The binder covers an exposed strand of acylphosphatase from Thermoplasma volcanium, together with the helix and strand beside it. This surface mixes nonpolar patches, charged side chains and backbone groups available for hydrogen bonding.

Target sequence: MLTTRRVRFYGRVQGINFRSNTLVKALELGVKGWIKNLPDGSVEALFSGESEQIEKLISYCVSNMPYAEVKRYDVYIEPYTEFQDFQIKR

Starting minibinder, 93 residues: MTKLDAAAAIARALRAAADTPRSPEEVVRRHIEAHPEMGARFVRVVSLGDGRHRVYLRVRGGPFIITKRGKDVVISALYDPEEVAAFEEVEAQ

The predicted pose of the binder on its target:
Amino acid sequence: MLTTRRVRFYGRVQGINFRSNTLVKALELGVKGWIKNLPDGSVEALFSGESEQIEKLISYCVSNMPYAEVKRYDVYIEPYTEFQDFQIKR
Amino acid sequence: MTKLDAAAAIARALRAAADTPRSPEEVVRRHIEAHPEMGARFVRVVSLGDGRHRVYLRVRGGPFIITKRGKDVVISALYDPEEVAAFEEVEAQ
């Protein structure tokens, strides 16, 4: 099932290469979209692709991200949007 | 179907019903009854007194909170032991 998830990760998630490591994993899993740091210290991402691959990507971010301590993540309802790549945003 | 997919479907049902007289509890219970394959269980709804409702549910054992204010709906997946413990306190009431 193709879907789009807007996700905010909270915890120790900035200053540890979270966005770069997510980009590499997203490319491996075929997940498109974007990721950026937010001013409140959280990281926001938009993941678009197969729902199982997005779940694997989220699991990586939460459980296998070096030096990260994710306390929770929030998901916002989004309509499916097709993307050509995965980008780090400012 | 993933656990997040099931939680998202329930969240969409809450958003879709935001302009109806149905309570958040009724919306969630009806959805779970209509889709037993999800493995979802309604736990509780708490009104925050400012128009927000916090819906506590489990999907195949995983704790989720859906916070809604009208059509604004956010799904939270909990990993911090303190947040999981707080969920369990609500569940035990």

Every structure and binding outcome here comes from computation rather than measurement.

The binder's fourth strand and the following loop pair with the target backbone: binder I75 with target V75, binder A77 with target Y73, and binder Y79 and D80 with target K71. The binder's first helix lies alongside. Each round makes replacements in the incumbent, the best binder so far.

## Round 1: Positions 8 and 74

What does A8R/V74W do to target engagement? Much weaker engagement is predicted.

In the incumbent, A8 grazes target R5, and V74 rests against target D74 and Y76. The variant cannot be placed reliably on the target. An arginine beside another arginine may be repelled, and tryptophan may be too bulky, but this round cannot separate the two.

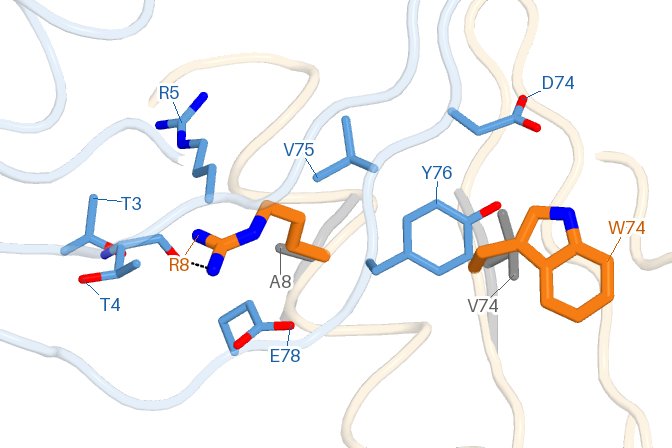
A8R/V74W near target R5, D74 and Y76, with old side chains gray, new ones orange and target residues blue. Here and below, any dashes link polar atoms that lie close in one sampled model; the text counts only contacts that most of the models share.

## Round 2: Three tyrosines

Would you estimate that L4Y/V74Y/S76Y strengthens, weakens or preserves binding? It weakens it greatly, by this estimate.

Binder L4 normally lies against target V75, binder V74 covers target D74 and Y76, and binder S76 hydrogen-bonds to that same aspartate. With three tyrosines, no dependable bound arrangement emerges. Perhaps the rings crowd spaces suited to smaller side chains.

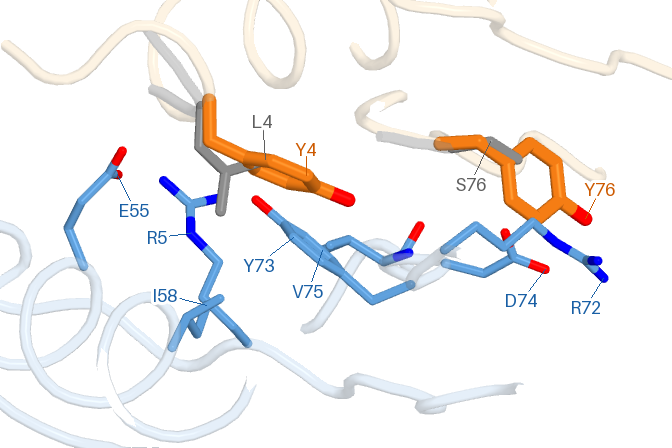
L4Y and S76Y, overlaid on the incumbent's pose, near target I58, D74 and V75.

## Round 3: Positions 4, 76 and 77

What's the binding verdict on L4E/S76V/A77I? Unfavorable: far weaker predicted binding.

Glutamate puts a charge where leucine meets target V75, valine lacks the hydroxyl that bonds to target D74, and isoleucine adds bulk where alanine meets target Y73. Any of these could matter, and the variant's placement is too uncertain to say which.

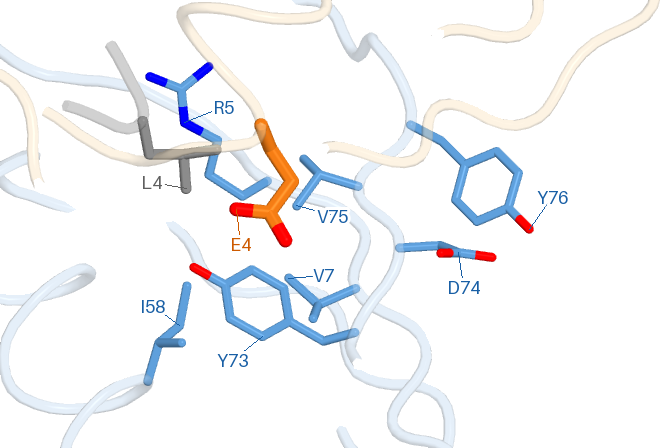
L4E, overlaid on the incumbent's pose, near target R5, I58 and V75.

## Round 4: Tryptophan alone

Can you predict the consequence of V74W by itself? Probably weaker engagement, according to the model.

Tryptophan keeps valine's contacts with target D74 and Y76, but neighboring binder V73 loses its hold on target I77. The larger ring may nudge the strand out of place. The setback is smaller than in round 1, suggesting that A8R adds harm there.

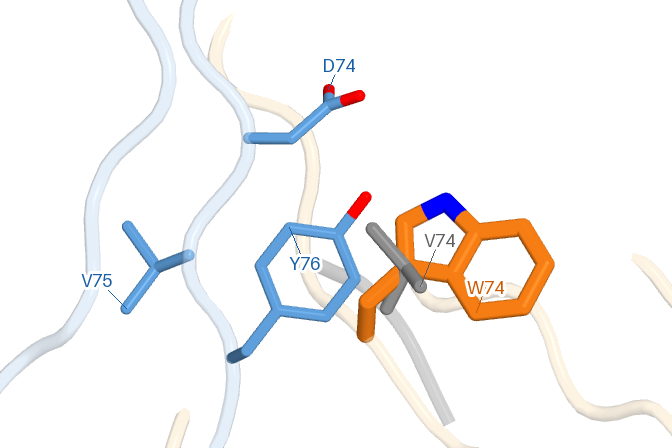
V74W beside target D74, V75 and Y76.

## Round 5: Positions 5, 73 and 75

Does D5I/V73M/I75F strengthen, weaken or preserve binding? It weakens it sharply, as modelled.

Binder D5 forms a salt bridge with target R5 and a hydrogen bond with target S51. Isoleucine makes neither and leans on target E55. Binder M73 only brushes target I77, which binder F75 now reaches while keeping its backbone pairing.

Elsewhere, binder L4 shifts from target V75 to I58, and binder T2 loses its packing against target E52 and E55. Extra nonpolar surface seems a poor trade for specific polar partners.

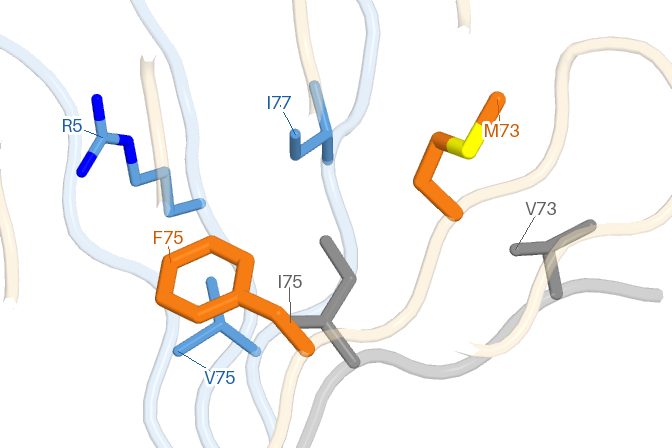
I75F and V73M with target R5, V75 and I77.

## Round 6: Positions 2, 12 and 77

How would you judge T2Y/R12T/A77G? Unfavorably: weaker binding is expected.

Binder Y2 hydrogen-bonds to target E52 instead of E55. Binder T12 removes a positive charge near target R5 but scarcely reaches target I77, which the arginine rests against. Binder G77 keeps its backbone bond to target Y73 but has no methyl group to press on it. Lost packing may outweigh any relief from repulsion.

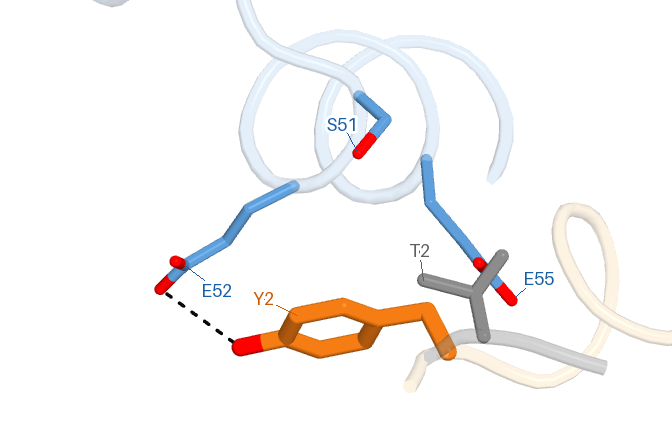
T2Y beside target S51, E52 and E55.

## Round 7: Positions 43, 47 and 68

What follows for engagement from V43I/S47P/K68Q? Stronger engagement is predicted, and this variant becomes the incumbent.

These positions, in the binder's first and third strands, make no lasting target contact before or after. The contacts do not explain the gain, though an effect on the binder's own fold is possible.

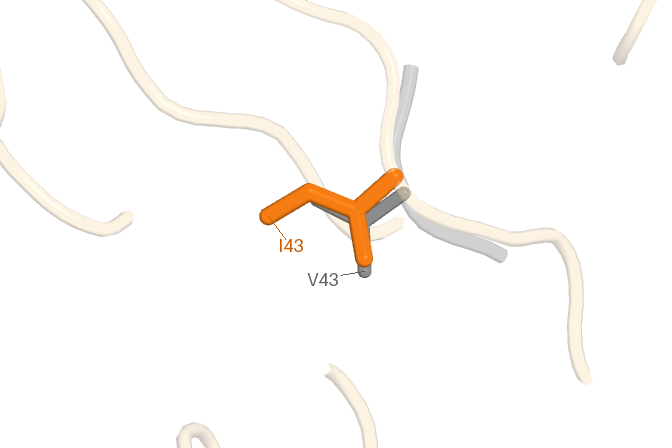
V43I, with no target residue close enough to draw.

## Round 8: Positions 75, 80 and 83

What is your best estimate for I75M/D80T/E83L? Binding weakens greatly, by this estimate.

Binder M75 and T80 retain the backbone bonds and packing with target V75 and K71. In the binder's third helix, L83 still touches target R72 but cannot form glutamate's salt bridge. Binder L4 and L78 also lose their packing against target V75 and R72, respectively. The missing charge pair is one plausible contributor.

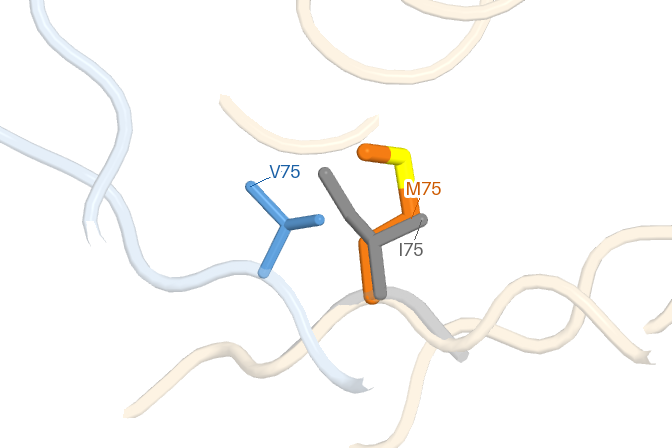
I75M against target V75.

## Round 9: Positions 74 and 79

What's the verdict on V74I/Y79K? Unfavorable: weaker computed binding.

Binder I74 meets target D74 and Y76 just as valine does. Binder K79 keeps the backbone bond to target K71 and the contact with target V62, but loses tyrosine's packing against target Y73. That patch may prefer a broad ring to a flexible, charged chain.

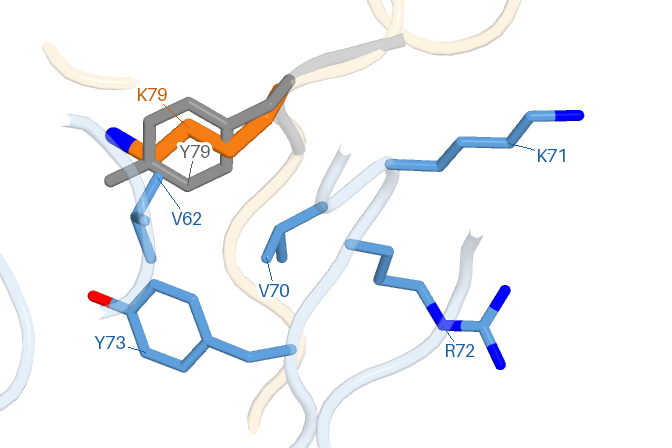
Y79K among target V62, K71 and Y73.

## Round 10: Positions 5, 11 and 75

How should D5V/A11E/I75L affect engagement? Expect much weaker engagement.

Binder V5 gives up aspartate's links to target R5 and S51 for contacts with target E55. Binder E11 settles against target I77, which alanine only skims, while binder L75 keeps its backbone bond to target V75 but loses the packing. Binder L4 and V73 also slip off target V75 and I77. As in round 5, removing D5 accompanies a wider rearrangement, although neither round isolates it.

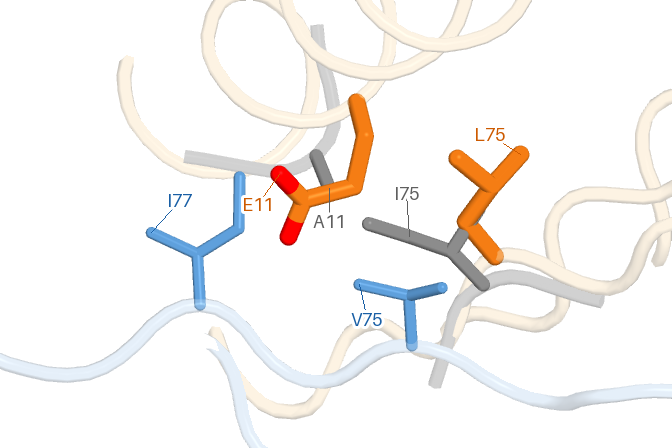
I75L and A11E near target V75 and I77.

## Round 11: A loop proline

Will P21G strengthen, weaken or preserve binding? It weakens it, in this prediction.

Neither residue makes a steady target contact from this binder loop, so the interface offers no explanation. Proline restricts the backbone and glycine frees it, which might leave the binder less well organized.

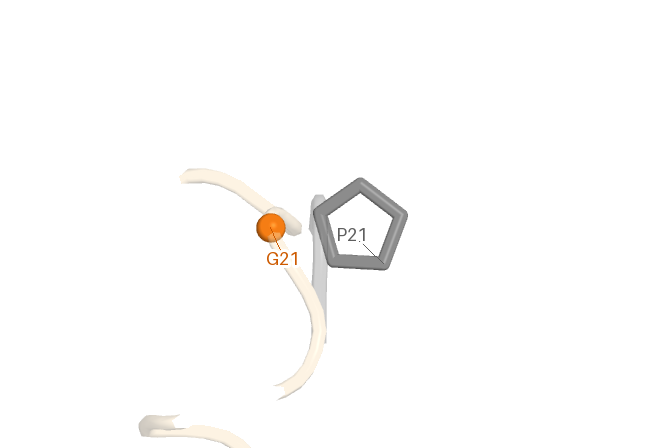
P21G, with no target residue within drawing range.

## Round 12: Lysine at position 4

Where does L4K leave binding? In an unfavorable place: far weaker, as computed.

The incumbent's leucine sits against nonpolar target V75. With lysine, the model finds no convincing way to seat the binder. Burying a positive charge there, near target R5, is probably costly. This single replacement shows how sensitive position 4 is on its own.

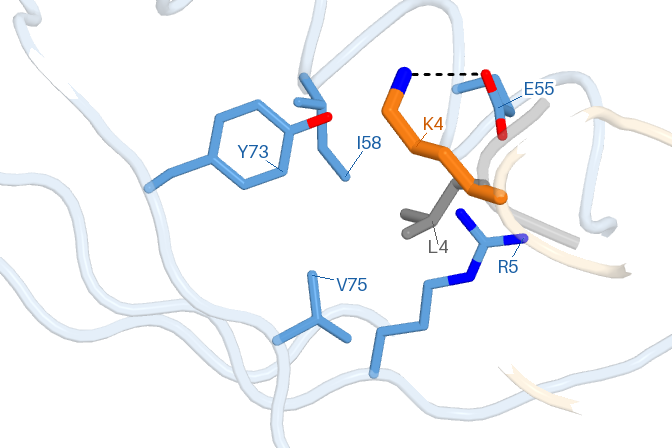
L4K near target R5, I58 and V75.

## Round 13: Positions 9 and 15

What would you predict for A9S/R15A? Probably stronger engagement, says the model, and both replacements join the incumbent.

Both lie in the binder's first helix. Position 9 has no persistent target contact either way, and shortening R15 removes its contact with target I77. The contacts leave the gain unexplained, but evidently a design can give one up and still improve.

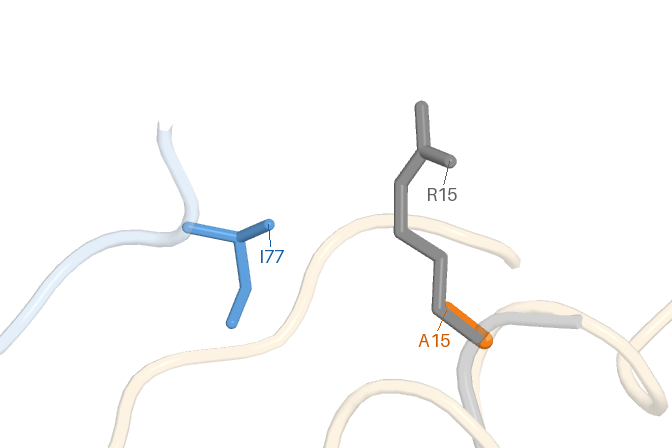
R15A beside target I77.

## Round 14: Alanine at position 4

Could you estimate what L4A does to binding? It weakens it severely, by this estimate.

In this incumbent, L4 nestles against target R5 and V75, whereas alanine holds neither. Binder T2 also loses packing with target E52, and binder R12 loses a hydrogen bond to the backbone of target E78. Being nonpolar is apparently insufficient: the side chain seems to need leucine's reach.

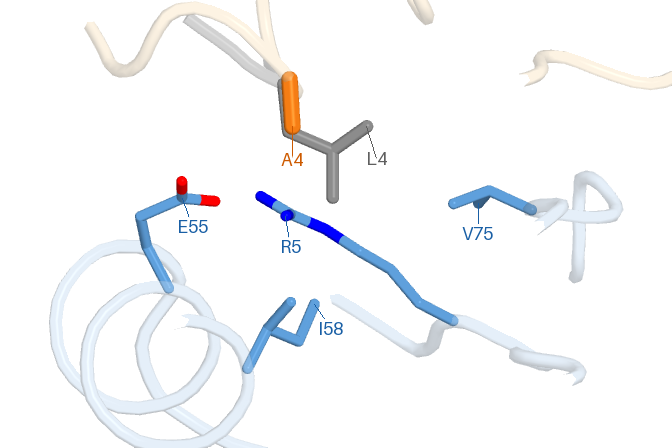
L4A with target R5, E55, I58 and V75.

## Round 15: A strand glycine

What's the binding verdict on G62E? Favorable: stronger predicted binding, so E62 is carried forward.

Neither glycine nor glutamate steadily contacts the target from this spot in the binder's third strand. Glycine generally suits strands poorly, so replacing it may steady the sheet, but the contacts give no evidence of a cause.

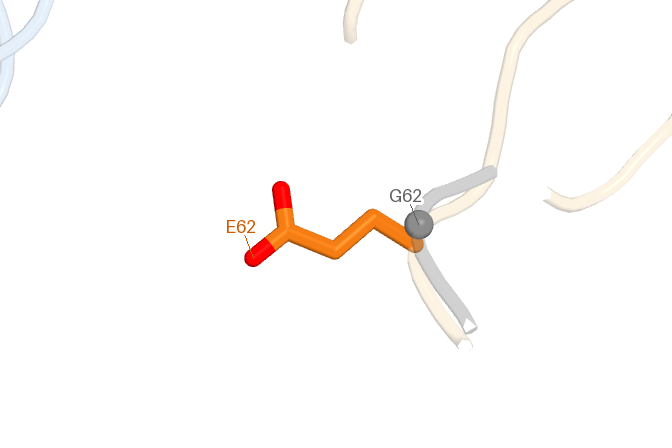
G62E, with no target residue near enough to show.

## Round 16: Positions 2, 8 and 80

What happens to engagement with T2I/A8S/D80E? It is predicted to become much weaker.

Binder T2 fits against target E52 and E55 and hydrogen-bonds to the latter, while isoleucine merely grazes E52. Binder S8 gains a hydrogen bond to target R5, binder E80 preserves the contacts with target K71, and binder S76 comes away from target R72. Losing a small polar residue at the acidic patch may be the main cost.

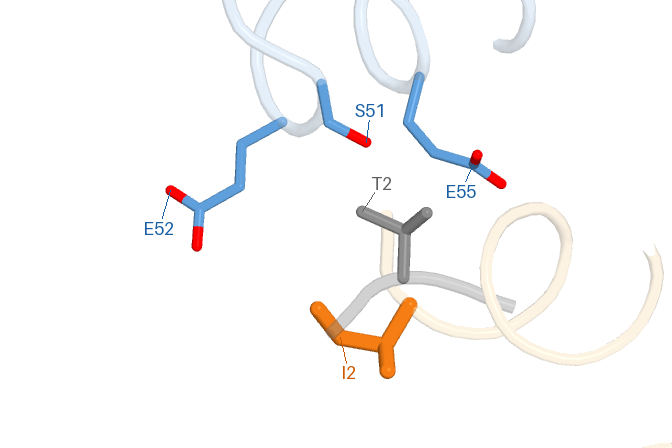
T2I near target S51, E52 and E55.

## Round 17: Positions 8 and 78

Is binding strengthened, weakened or preserved by A8L/L78A? Greatly weakened, the calculation suggests.

Binder L8 gains packing against target R5 and V75, but binder A78 loses leucine's contact with target R72. The salt bridge from binder E83 to that arginine also disappears, as do backbone hydrogen bonds from binder Y79 to target K71 and binder L4 to target E55. Leucine 78 may hold the arginine in place, or added bulk at position 8 may tilt the binder.

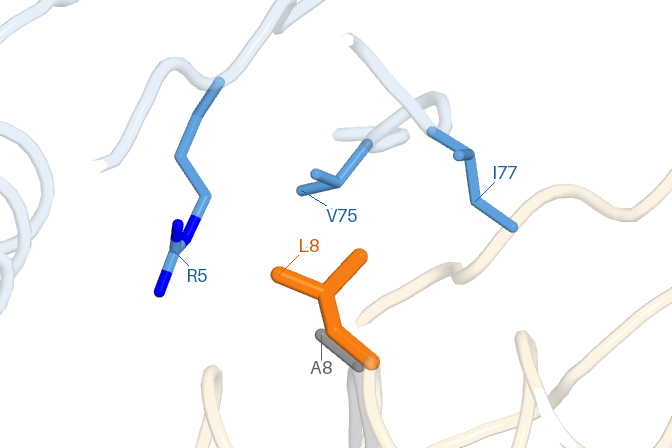
A8L with target R5, V75 and I77.

## Round 18: Glutamine at position 5

What verdict would you give D5Q? Unfavorable: weaker modelled binding.

Glutamine keeps the hydrogen bond to target S51 and also rests against it, but the salt bridge to target R5 is gone. Since this is the only replacement, it suggests that aspartate's charge matters beyond its ability to hydrogen-bond.

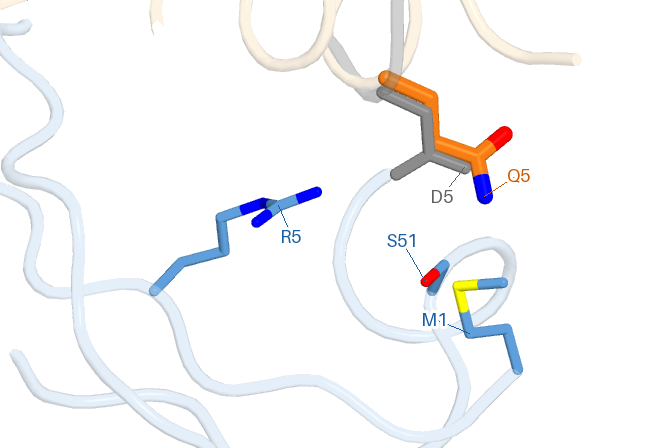
D5Q near target M1, R5 and S51.

## The resulting binder

The best design is the incumbent from round 15, carrying A9S/R15A/V43I/S47P/G62E/K68Q. It is predicted to bind far better than the start, with a confidently modelled interface.

Final sequence: MTKLDAAASIARALAAAADTPRSPEEVVRRHIEAHPEMGARFIRVVPLGDGRHRVYLRVRGEPFIITQRGKDVVISALYDPEEVAAFEEVEAQ

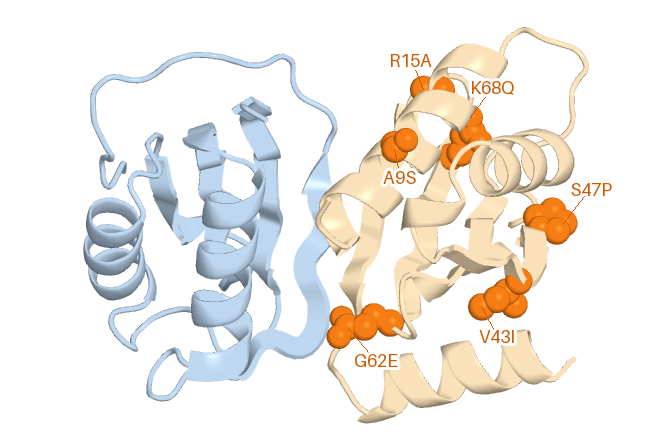
The whole final complex, with the target pale blue, the binder pale orange and side chains that differ from the start as orange spheres.

What, then, does this target want? The predictions favor a binder that pairs with the backbone of target K71, Y73 and V75, with a helix anchored alongside. The clearest preferences in the binder are leucine at 4 for target V75, negatively charged aspartate at 5 for target R5 and S51, and compact valine over tryptophan at 74.

Combined replacements give more tentative support to a small polar T2 by target E52 and E55, a small residue at 8, and nonpolar I75 and A77 along the binder's strand. They likewise favor aromatic binder Y79 against target V62 and Y73, and nonpolar L78 with acidic E83 around target R72.

The predictions discourage charging or shrinking binder position 4, crowding the paired strand with large rings, sacrificing either salt bridge, or putting glycine at loop position 21. They favor keeping the central contacts intact and seeking gains at the rim of the interface and in the supporting fold.